Scientist: The target is a PRC-barrel domain-containing protein, with this sequence: MSDSIWGYQPTTGHTAGTDLIGYKVEATDGSIGKVDKHSDDVNSSYLVVDTGVWIFGKHVLLPAGTVKTVDQAERKIYVDLTKEQIKDSPEFDKDKHAGDAGYHEQVGSYYQSHRRV

The starting nanobody, numbered sequentially along its chain, is: ELQLVESGGGLVQAGGSLTVSCAASGFTISDYNMGWSRQAPGKERELVAMILSDGSIFYADTVEGRFTISRDNAKNTLYLQMNSLKPEDTAMYYCVAKEGSDILTLSSPDNYWGQGTQVTVSG

This is the structural model for those sequences.
């Protein structure tokens, strides 16, 4: 019936406990940055991505359910989203929103609508 | 061996100007993506300005229009000219470098960092 956007899909190749910090994150249409922090908590798995020059000075939060592939050999993570879709997501404030259930609900709802496409 | 040495920090009144410098040795700065970050007490580090090896320049929204990043390739030195300073600009300012073929982010564990120079804006 419903899937948790906050969990890695079985097809990703993700291994629990792998340190993903510094992995390059690739949208369908280009690089979006590198992983700054991540959570592997059950039903609350996500990446926080430092966007580098793309949205300079900003981070984005990606629920784990948006991840298509984790490539450990190349240290890359592919997400099944465009850069526009990520840029249009609810704005993430790394000082306020980590661990904020209201923000997580908001961003989860946003990405669940895109996951169905 | 790679070194980055910042200088030029100090105490300045709000509305004032200050230039900080970063002297690089052991590499050619034009081959690197170079940046300035800052860390205020009790806050995480943030990137404020970046100049890529290809010459592209980026600023954080909080400093755009007030700060100017530049480099002097002959002196192998990076600069940050800070105008219209505010108390909120008070921080330790760090020079950071990453090889030009790679993305510069604060989260990269193999960035090269200076020791920092303190900028304090009173008023």
């Amino acid at each position: 019936m419903s899937d948790s956007i906050w969990g890695y899909q079985p097809t990703t190749g993700h291994t629990a406990g792998t340190d993903l910090i510094g992995y390059k994150v690739e949208a369908t249409d280009g690089s979006i940055g590198k992983v700054d922090k991540h959570s592997d908590d059950v039903n609350s798995s996500y990446l926080v991505v430092d966007t580098g020059v793309w949205i300079f000075g900003k981070h984005v939060l990606l629920p784990a359910g948006t991840v298509k592939t984790v490539d450990q050999a190349e240290r890359k993570i592919y997400v099944d989203l465009t850069k526009e879709q990520i840029k249009d997501s609810p704005e993430f404030d790394k000082d306020k929103h980590a661990g904020d259930a209201g923000y997580h609900e908001q961003v989860g709802s946003y990405y669940q609508s895109h996951r169905r496409v | 061996e790679l070194q980055l040495v910042e200088s030029g920090g100090g105490l300045v009144q709000a509305g004032g100007s200050l230039t900080v410098s970063c002297a690089a040795s052991g590499f050619t700065i034009s081959d690197y993506n170079m940046g300035w970050s800052r860390q205020a007490p009790g806050k995480e580090r943030e990137l404020v300005a970046m100049i890529l090896s290809d010459g592209s320049i980026f600023y954080a929204d909080t400093v755009e229009g007030r700060f100017t990043i530049s480099r002097d390739n002959a002196k192998n030195t990076l600069y940050l000219q800070m105008n219209s300073l505010k108390p909120e600009d008070t921080a330790m300012y760090y020079c950071v470098a990453k090889e030009g073929s790679d993305i510069l982010t604060l989260s990269s564990p193999d960035n090269y960092w200076g020791q920092g120079t303190q900028v304090t804006v009173s008023g």

Colleague: All the structures and binding outcomes here come from computation, and none is a measurement.

Scientist: What does Tyr59Phe + Leu104Val do, in the binder's CDR2 and CDR3?

Colleague: The pair is predicted to be damaging, so the starting design remains the parent. Tyr59 only grazes target Phe56, as Leu104 does target Gly52, yet the variant has no reliable binding pose. Such light contacts don't explain the loss, and neither mutation can be singled out.

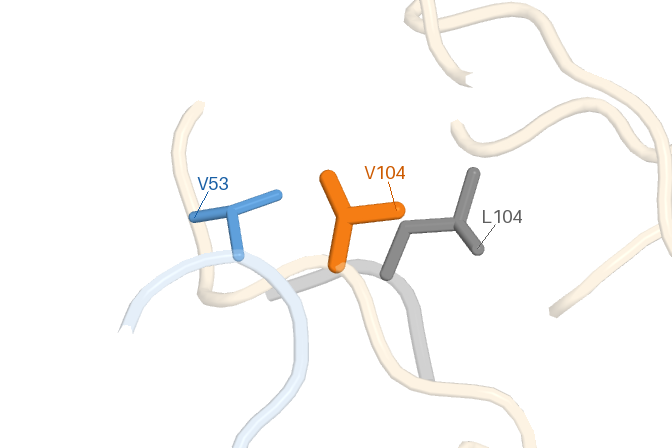
Leu104Val is shown near target Val53, with the old side chain gray, the new one orange and the target residue blue. Only one of the repeated predictions is pictured each time, with dashes for its possible hydrogen bonds; the text goes by what most predictions agree on, which may be fewer bonds.

Scientist: And Lys98Gln, in CDR3?

Colleague: Predicted binding is reduced, and the parent stays. Lys98 sits near target Lys34, another positive charge. Glutamine removes that pairing, but the variant cannot be placed confidently on the target, so charge alone doesn't account for the result.

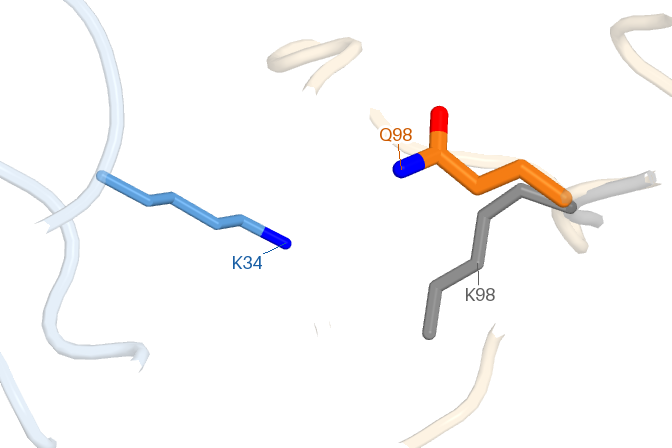
Lys98Gln is shown with target Lys34.

Scientist: What about Phe58Ala, in CDR2?

Colleague: It is predicted to be damaging and is dropped. The phenylalanine ring rests against Val53 and Phe56 in a target loop. With alanine, no dependable pose emerges, plausibly because a methyl group covers much less of that hydrophobic patch.

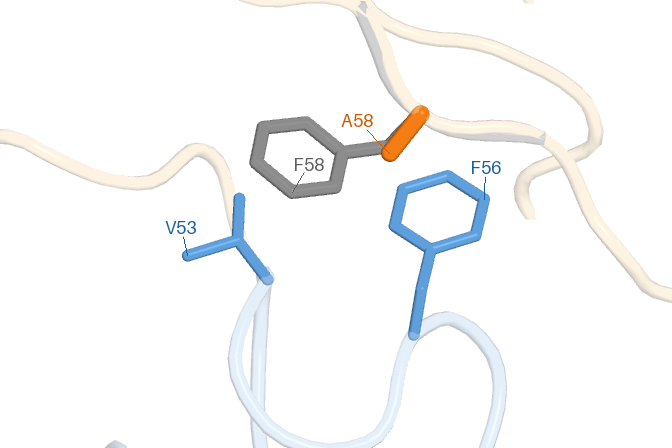
Phe58Ala is laid onto the parent's pose beside target Val53 and Phe56.

Scientist: How does Met50Val fare, also in CDR2?

Colleague: Predicted binding is improved, and this variant becomes the parent. Valine lies against target Val53 and Phe56, just as methionine does. Elsewhere, binder Ser107 gains packing and a backbone hydrogen bond with target Asp50. A shorter, less flexible hydrophobic side chain may fill the same site while letting CDR3 settle closer.

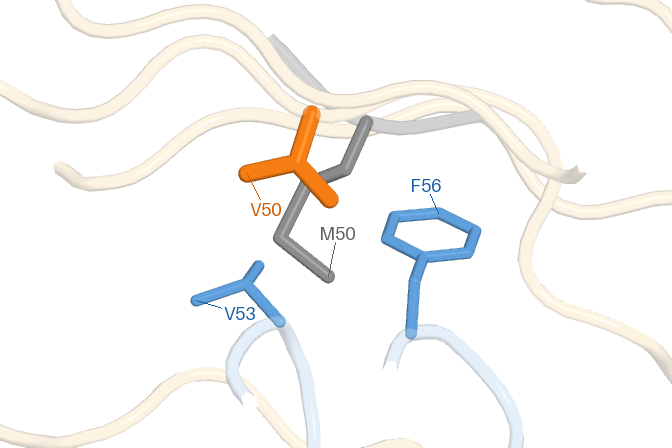
Met50Val is shown with target Val53 and Phe56.

Scientist: On that parent, what does Phe58His do?

Colleague: It is predicted to be tolerated, with binding essentially unchanged, so the parent keeps phenylalanine. Histidine preserves the contacts with target Val53 and Phe56, and binder Asp102 gains a salt bridge to target Lys24. A flat aromatic ring seems to serve here even when it is more polar.

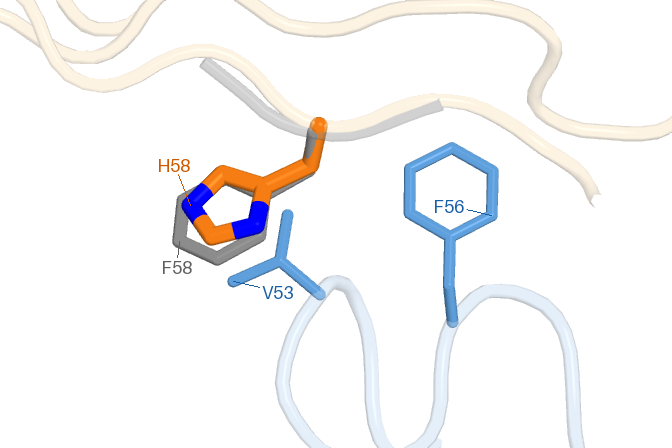
Phe58His appears beside target Val53 and Phe56.

Scientist: And Phe58Gly?

Colleague: Predicted binding is greatly reduced, and the mutation is discarded. Glycine leaves no side chain to meet target Val53 and Phe56, and the binder's placement becomes uncertain. Extra backbone flexibility could add to the cost of losing the ring.

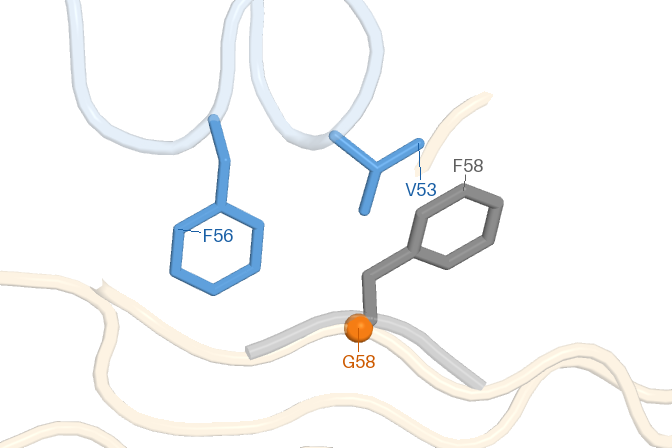
Phe58Gly is shown with target Val53 and Phe56.

Scientist: What happens with Asp102Trp + Thr105His, both in CDR3?

Colleague: Together they are predicted to be severely damaging, so the parent stands. Asp102 forms a salt bridge with target Lys34, while Thr105 nestles against target Lys34 and Asp50. The variant has no trustworthy pose. Loss of the negative charge, crowding by the larger rings, or both could be responsible.

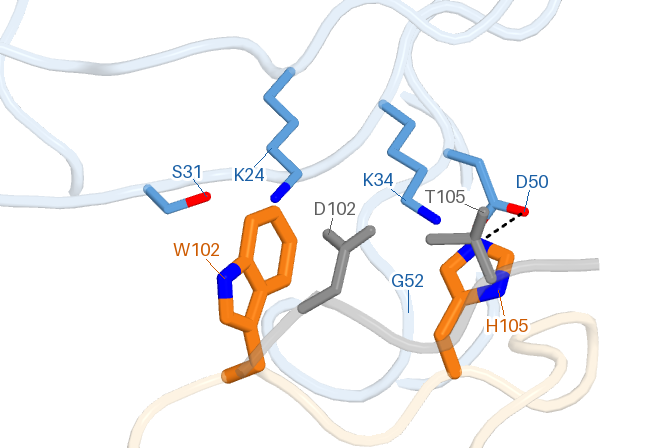
Asp102Trp + Thr105His is shown among target Lys24, Ser31, Lys34, Asp50 and Gly52.

Scientist: How about Val50Ala + Thr105Ser?

Colleague: Predicted binding is sharply reduced, and neither is kept. In the parent, Val50 meets target Val53 and Phe56, and Thr105 meets target Lys34 and Asp50. Both mutations trim away carbon that probably helps fill the interface, but the variant's pose is unresolved and their effects can't be separated.

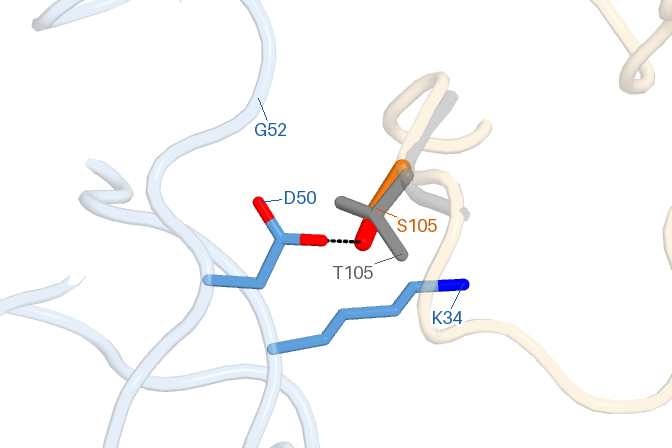
Thr105Ser is shown with target Lys34, Asp50 and Gly52.

Scientist: What does Tyr32Phe + Ser107Asn give, in CDR1 and CDR3?

Colleague: This pair is predicted to be advantageous, and both mutations enter the parent. Binder position 32 makes no lasting target contact with either ring. Ser107 packs against and hydrogen-bonds to target Asp36 and Asp50, whereas asparagine retains only hydrogen bonding to Asp36. Its amide may suit that partner, but the contacts don't explain the gain, and either mutation could be its source.

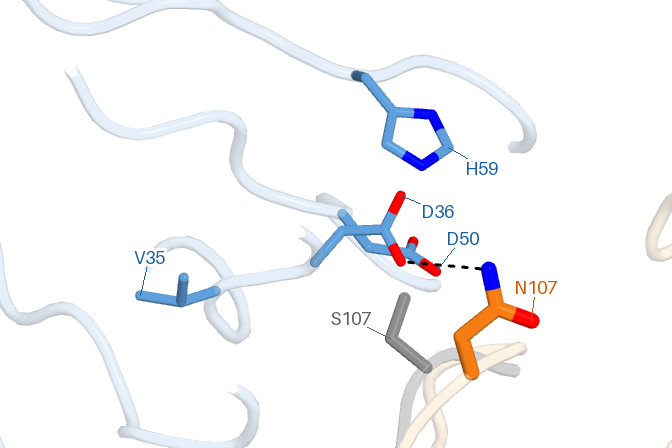
Ser107Asn is shown with target Val35, Asp36, Asp50 and His59.

Scientist: And Phe58Ile + Ser108Tyr?

Colleague: Predicted binding is greatly reduced, leaving the parent as it is. Phe58 covers target Val53 and Phe56, while Ser108 in CDR3 just brushes target Lys34. No convincing pose is found for the variant. Branched isoleucine may substitute poorly for a flat ring, or tyrosine may be too bulky at 108.

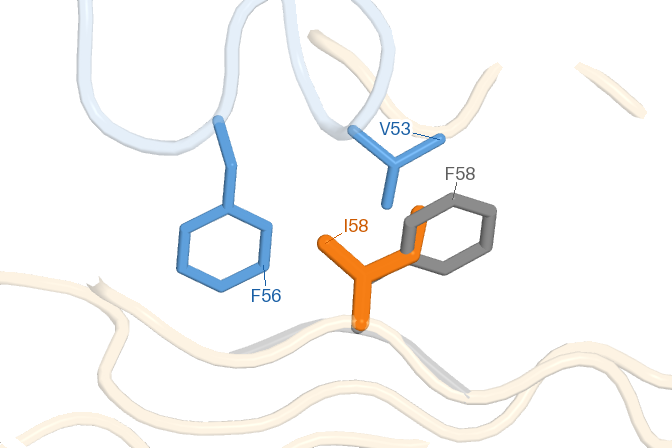
Phe58Ile is laid onto the parent's pose beside target Val53 and Phe56.

Scientist: What about Leu52Gly, in CDR2?

Colleague: It is predicted to be highly damaging, so leucine stays. Leu52 leans on target Val53, and with glycine the binder has no well-defined placement. That suggests leucine helps bury the hydrophobic patch, though glycine might also loosen CDR2.

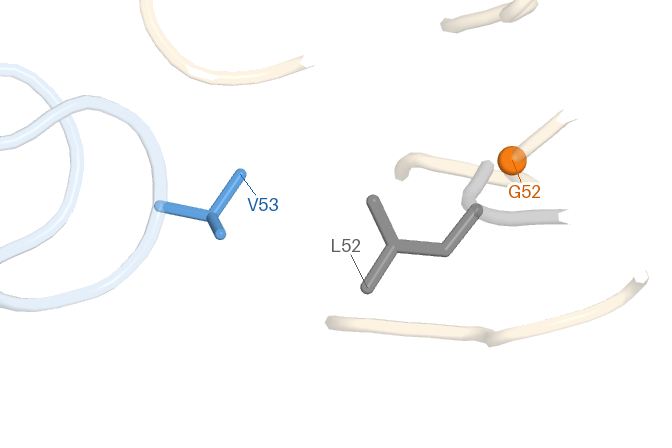
Leu52Gly is shown with target Val53.

Scientist: How does Lys98Thr turn out?

Colleague: Predicted binding is improved, making this the new parent. Threonine has no persistent target contact, and the positive charge near target Lys34 is gone. Binder Asp110 gains a salt bridge to that lysine, and binder Asn107 gains a hydrogen bond to the backbone of target Asp36, although binder Ile103 loses its backbone hydrogen bond to Lys34. Less repulsion may help, but glutamine also removes the charge and is predicted to be damaging in the starting design. Threonine's shape or the intervening mutations presumably matter too.

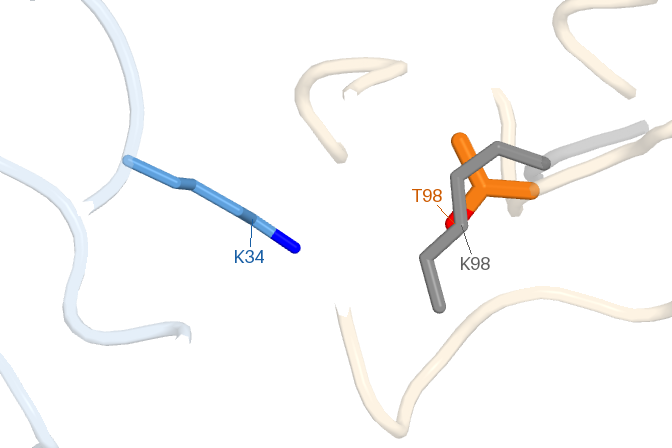
Lys98Thr is shown with target Lys34.

Scientist: What does Asp110Lys do, in CDR3?

Colleague: The mutation is predicted to be damaging and is not retained. Asp110 forms salt bridges with target Lys34 and Arg75, whereas lysine finds no stable partner. Binder Ile103 regains its backbone hydrogen bond to Lys34, which apparently cannot offset the loss of an acid facing those basic residues.

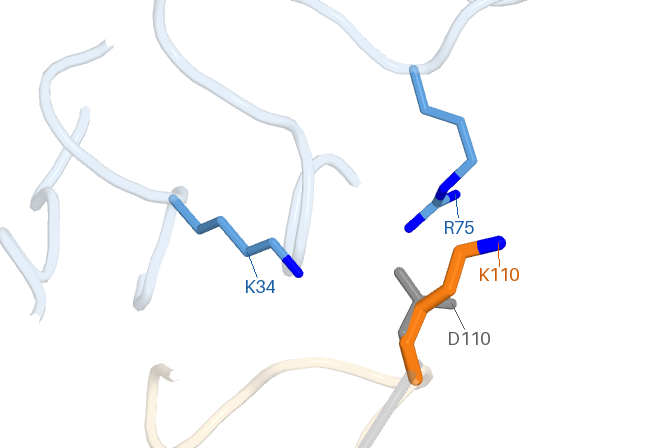
Asp110Lys is shown with target Lys34 and Arg75.

Scientist: And Phe58Ala + Ser108Asp?

Colleague: Predicted binding is much reduced, so the parent holds. Phe58 sits against target Val53 and Phe56, and in this parent Ser108 hydrogen-bonds to target Lys34. Aspartate could in principle pair with that lysine, but there is no reliable pose to show it. Losing the ring probably contributes, while the effect of aspartate alone is unknown.

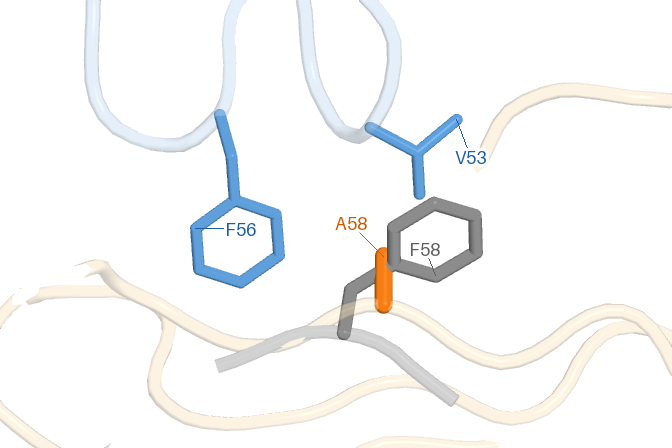
Phe58Ala is shown with target Val53 and Phe56.

Scientist: What does Phe58Gly do in the current parent?

Colleague: Again it is predicted to be severely damaging, and it is set aside. This time there is a pose to inspect, in which Gly58 loses target Val53 and scarcely reaches target Phe56. That supports the idea that the ring supplies important hydrophobic packing.

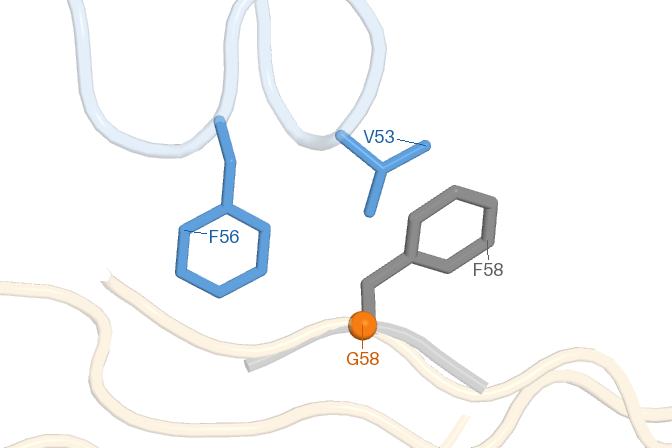
Phe58Gly appears beside target Val53 and Phe56.

Scientist: How about Phe58Ala + Asp102Tyr?

Colleague: Predicted binding is strongly reduced, and neither mutation is carried forward. The variant gives up both the ring against target Val53 and Phe56 and the charge that pairs with target Lys34. It cannot be positioned with confidence, so a cost from each loss is plausible but unproven.

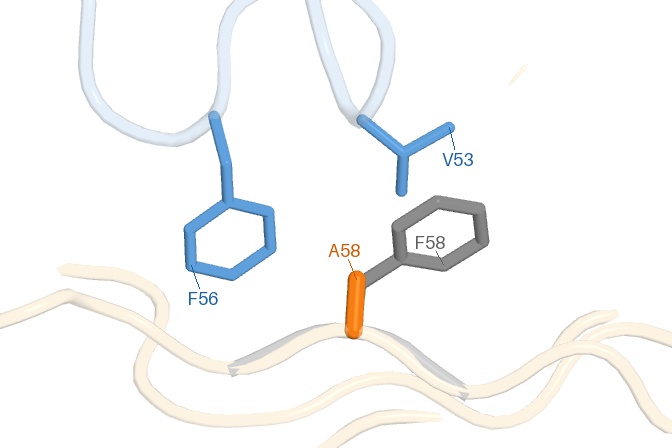
Phe58Ala is overlaid on the parent's pose with target Val53 and Phe56.

Scientist: And Asp31Leu + Phe58Ala?

Colleague: That combination is predicted to be damaging, and the parent is retained. Binder position 31, in CDR1, has no consistent target contact before or after. Ala58 still meets target Phe56 but loses target Val53. Incomplete coverage of the patch is the likelier cause, although an indirect effect of Leu31 remains possible.

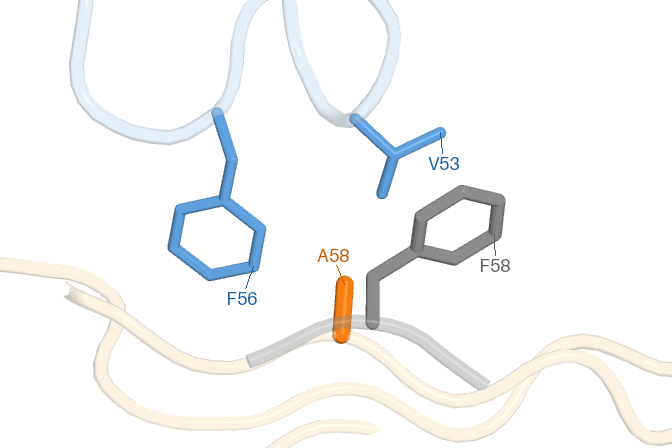
Phe58Ala appears beside target Val53 and Phe56.

Scientist: What happens with Val50Met, which restores the starting residue?

Colleague: Predicted binding is reduced, so valine stays. Methionine still contacts target Val53 and Phe56, and binder Ile103 recovers its backbone hydrogen bond to target Lys34. However, binder Ala60 comes away from Phe56, and binder Asn107 loses its hydrogen bond to the backbone of target Asp36. The longer side chain seems to shift how its neighbours sit, consistent with the earlier preference for valine.

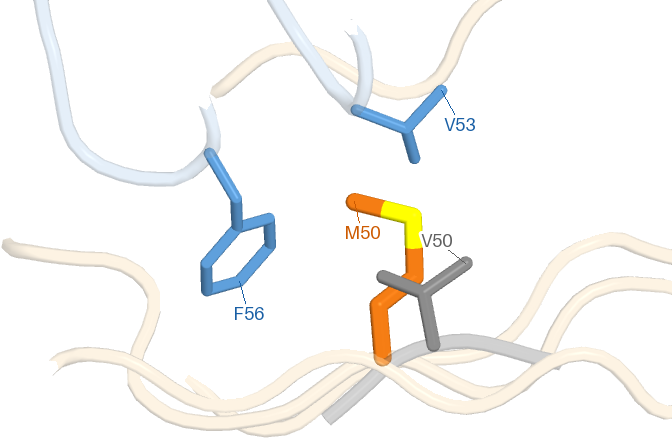
Val50Met is shown with target Val53 and Phe56.

Scientist: Which design comes out best overall?

Colleague: The one carrying Tyr32Phe + Met50Val + Lys98Thr + Ser107Asn. Its predicted binding is greatly improved over the start, and its interface is modelled with moderate confidence. Its sequence is: ELQLVESGGGLVQAGGSLTVSCAASGFTISDFNMGWSRQAPGKERELVAVILSDGSIFYADTVEGRFTISRDNAKNTLYLQMNSLKPEDTAMYYCVATEGSDILTLNSPDNYWGQGTQVTVSG

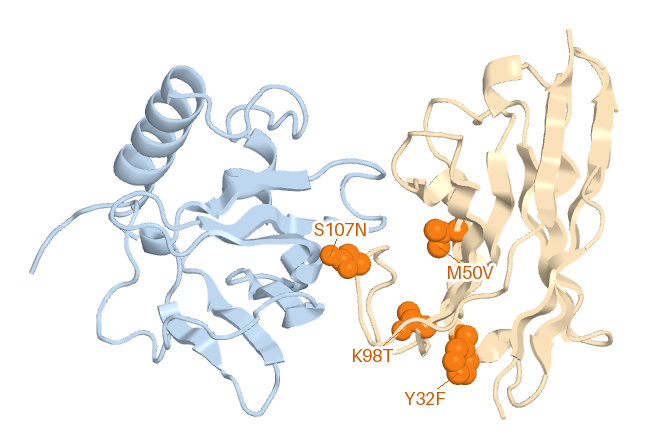
The whole final complex is shown with the target pale blue, the binder pale orange and the side chains that differ from the start as orange spheres.

Scientist: So what does this target want from a binder?

Colleague: The predictions favor a close hydrophobic fit around the target loop bearing Val53 and Phe56. Binder Val50 and Phe58 contact both, while framework Leu47 and Ala60 add packing against Phe56. Position 58 is best served by an aromatic ring, either phenylalanine or histidine. At 50, compact valine is preferred to methionine, and at 52, leucine is strongly preferred to glycine.

They also favor acidic and small polar side chains facing the target's strands. Binder Asp102 and Asp110 pair with target Lys34, Asp110 also reaches target Arg75, and binder Ser108 hydrogen-bonds to Lys34. Binder Thr105 fits against target Lys34 and Asp50, binder Leu106 makes a backbone hydrogen bond to Asp50, and binder Asn107 bonds to the backbone of target Asp36. Framework Glu44 adds a salt bridge to Lys94 in a target loop. Several of these positions are untested or change only in pairs, so their individual preferences are less certain.

The predictions argue against stripping the side chain from 52 or 58, putting a positive charge at 110 and, more tentatively, placing bulky rings at 102, 105 or 108. At 98 they favor threonine over lysine, but removing a like charge is not always enough, so each replacement needs judging in the design that carries it.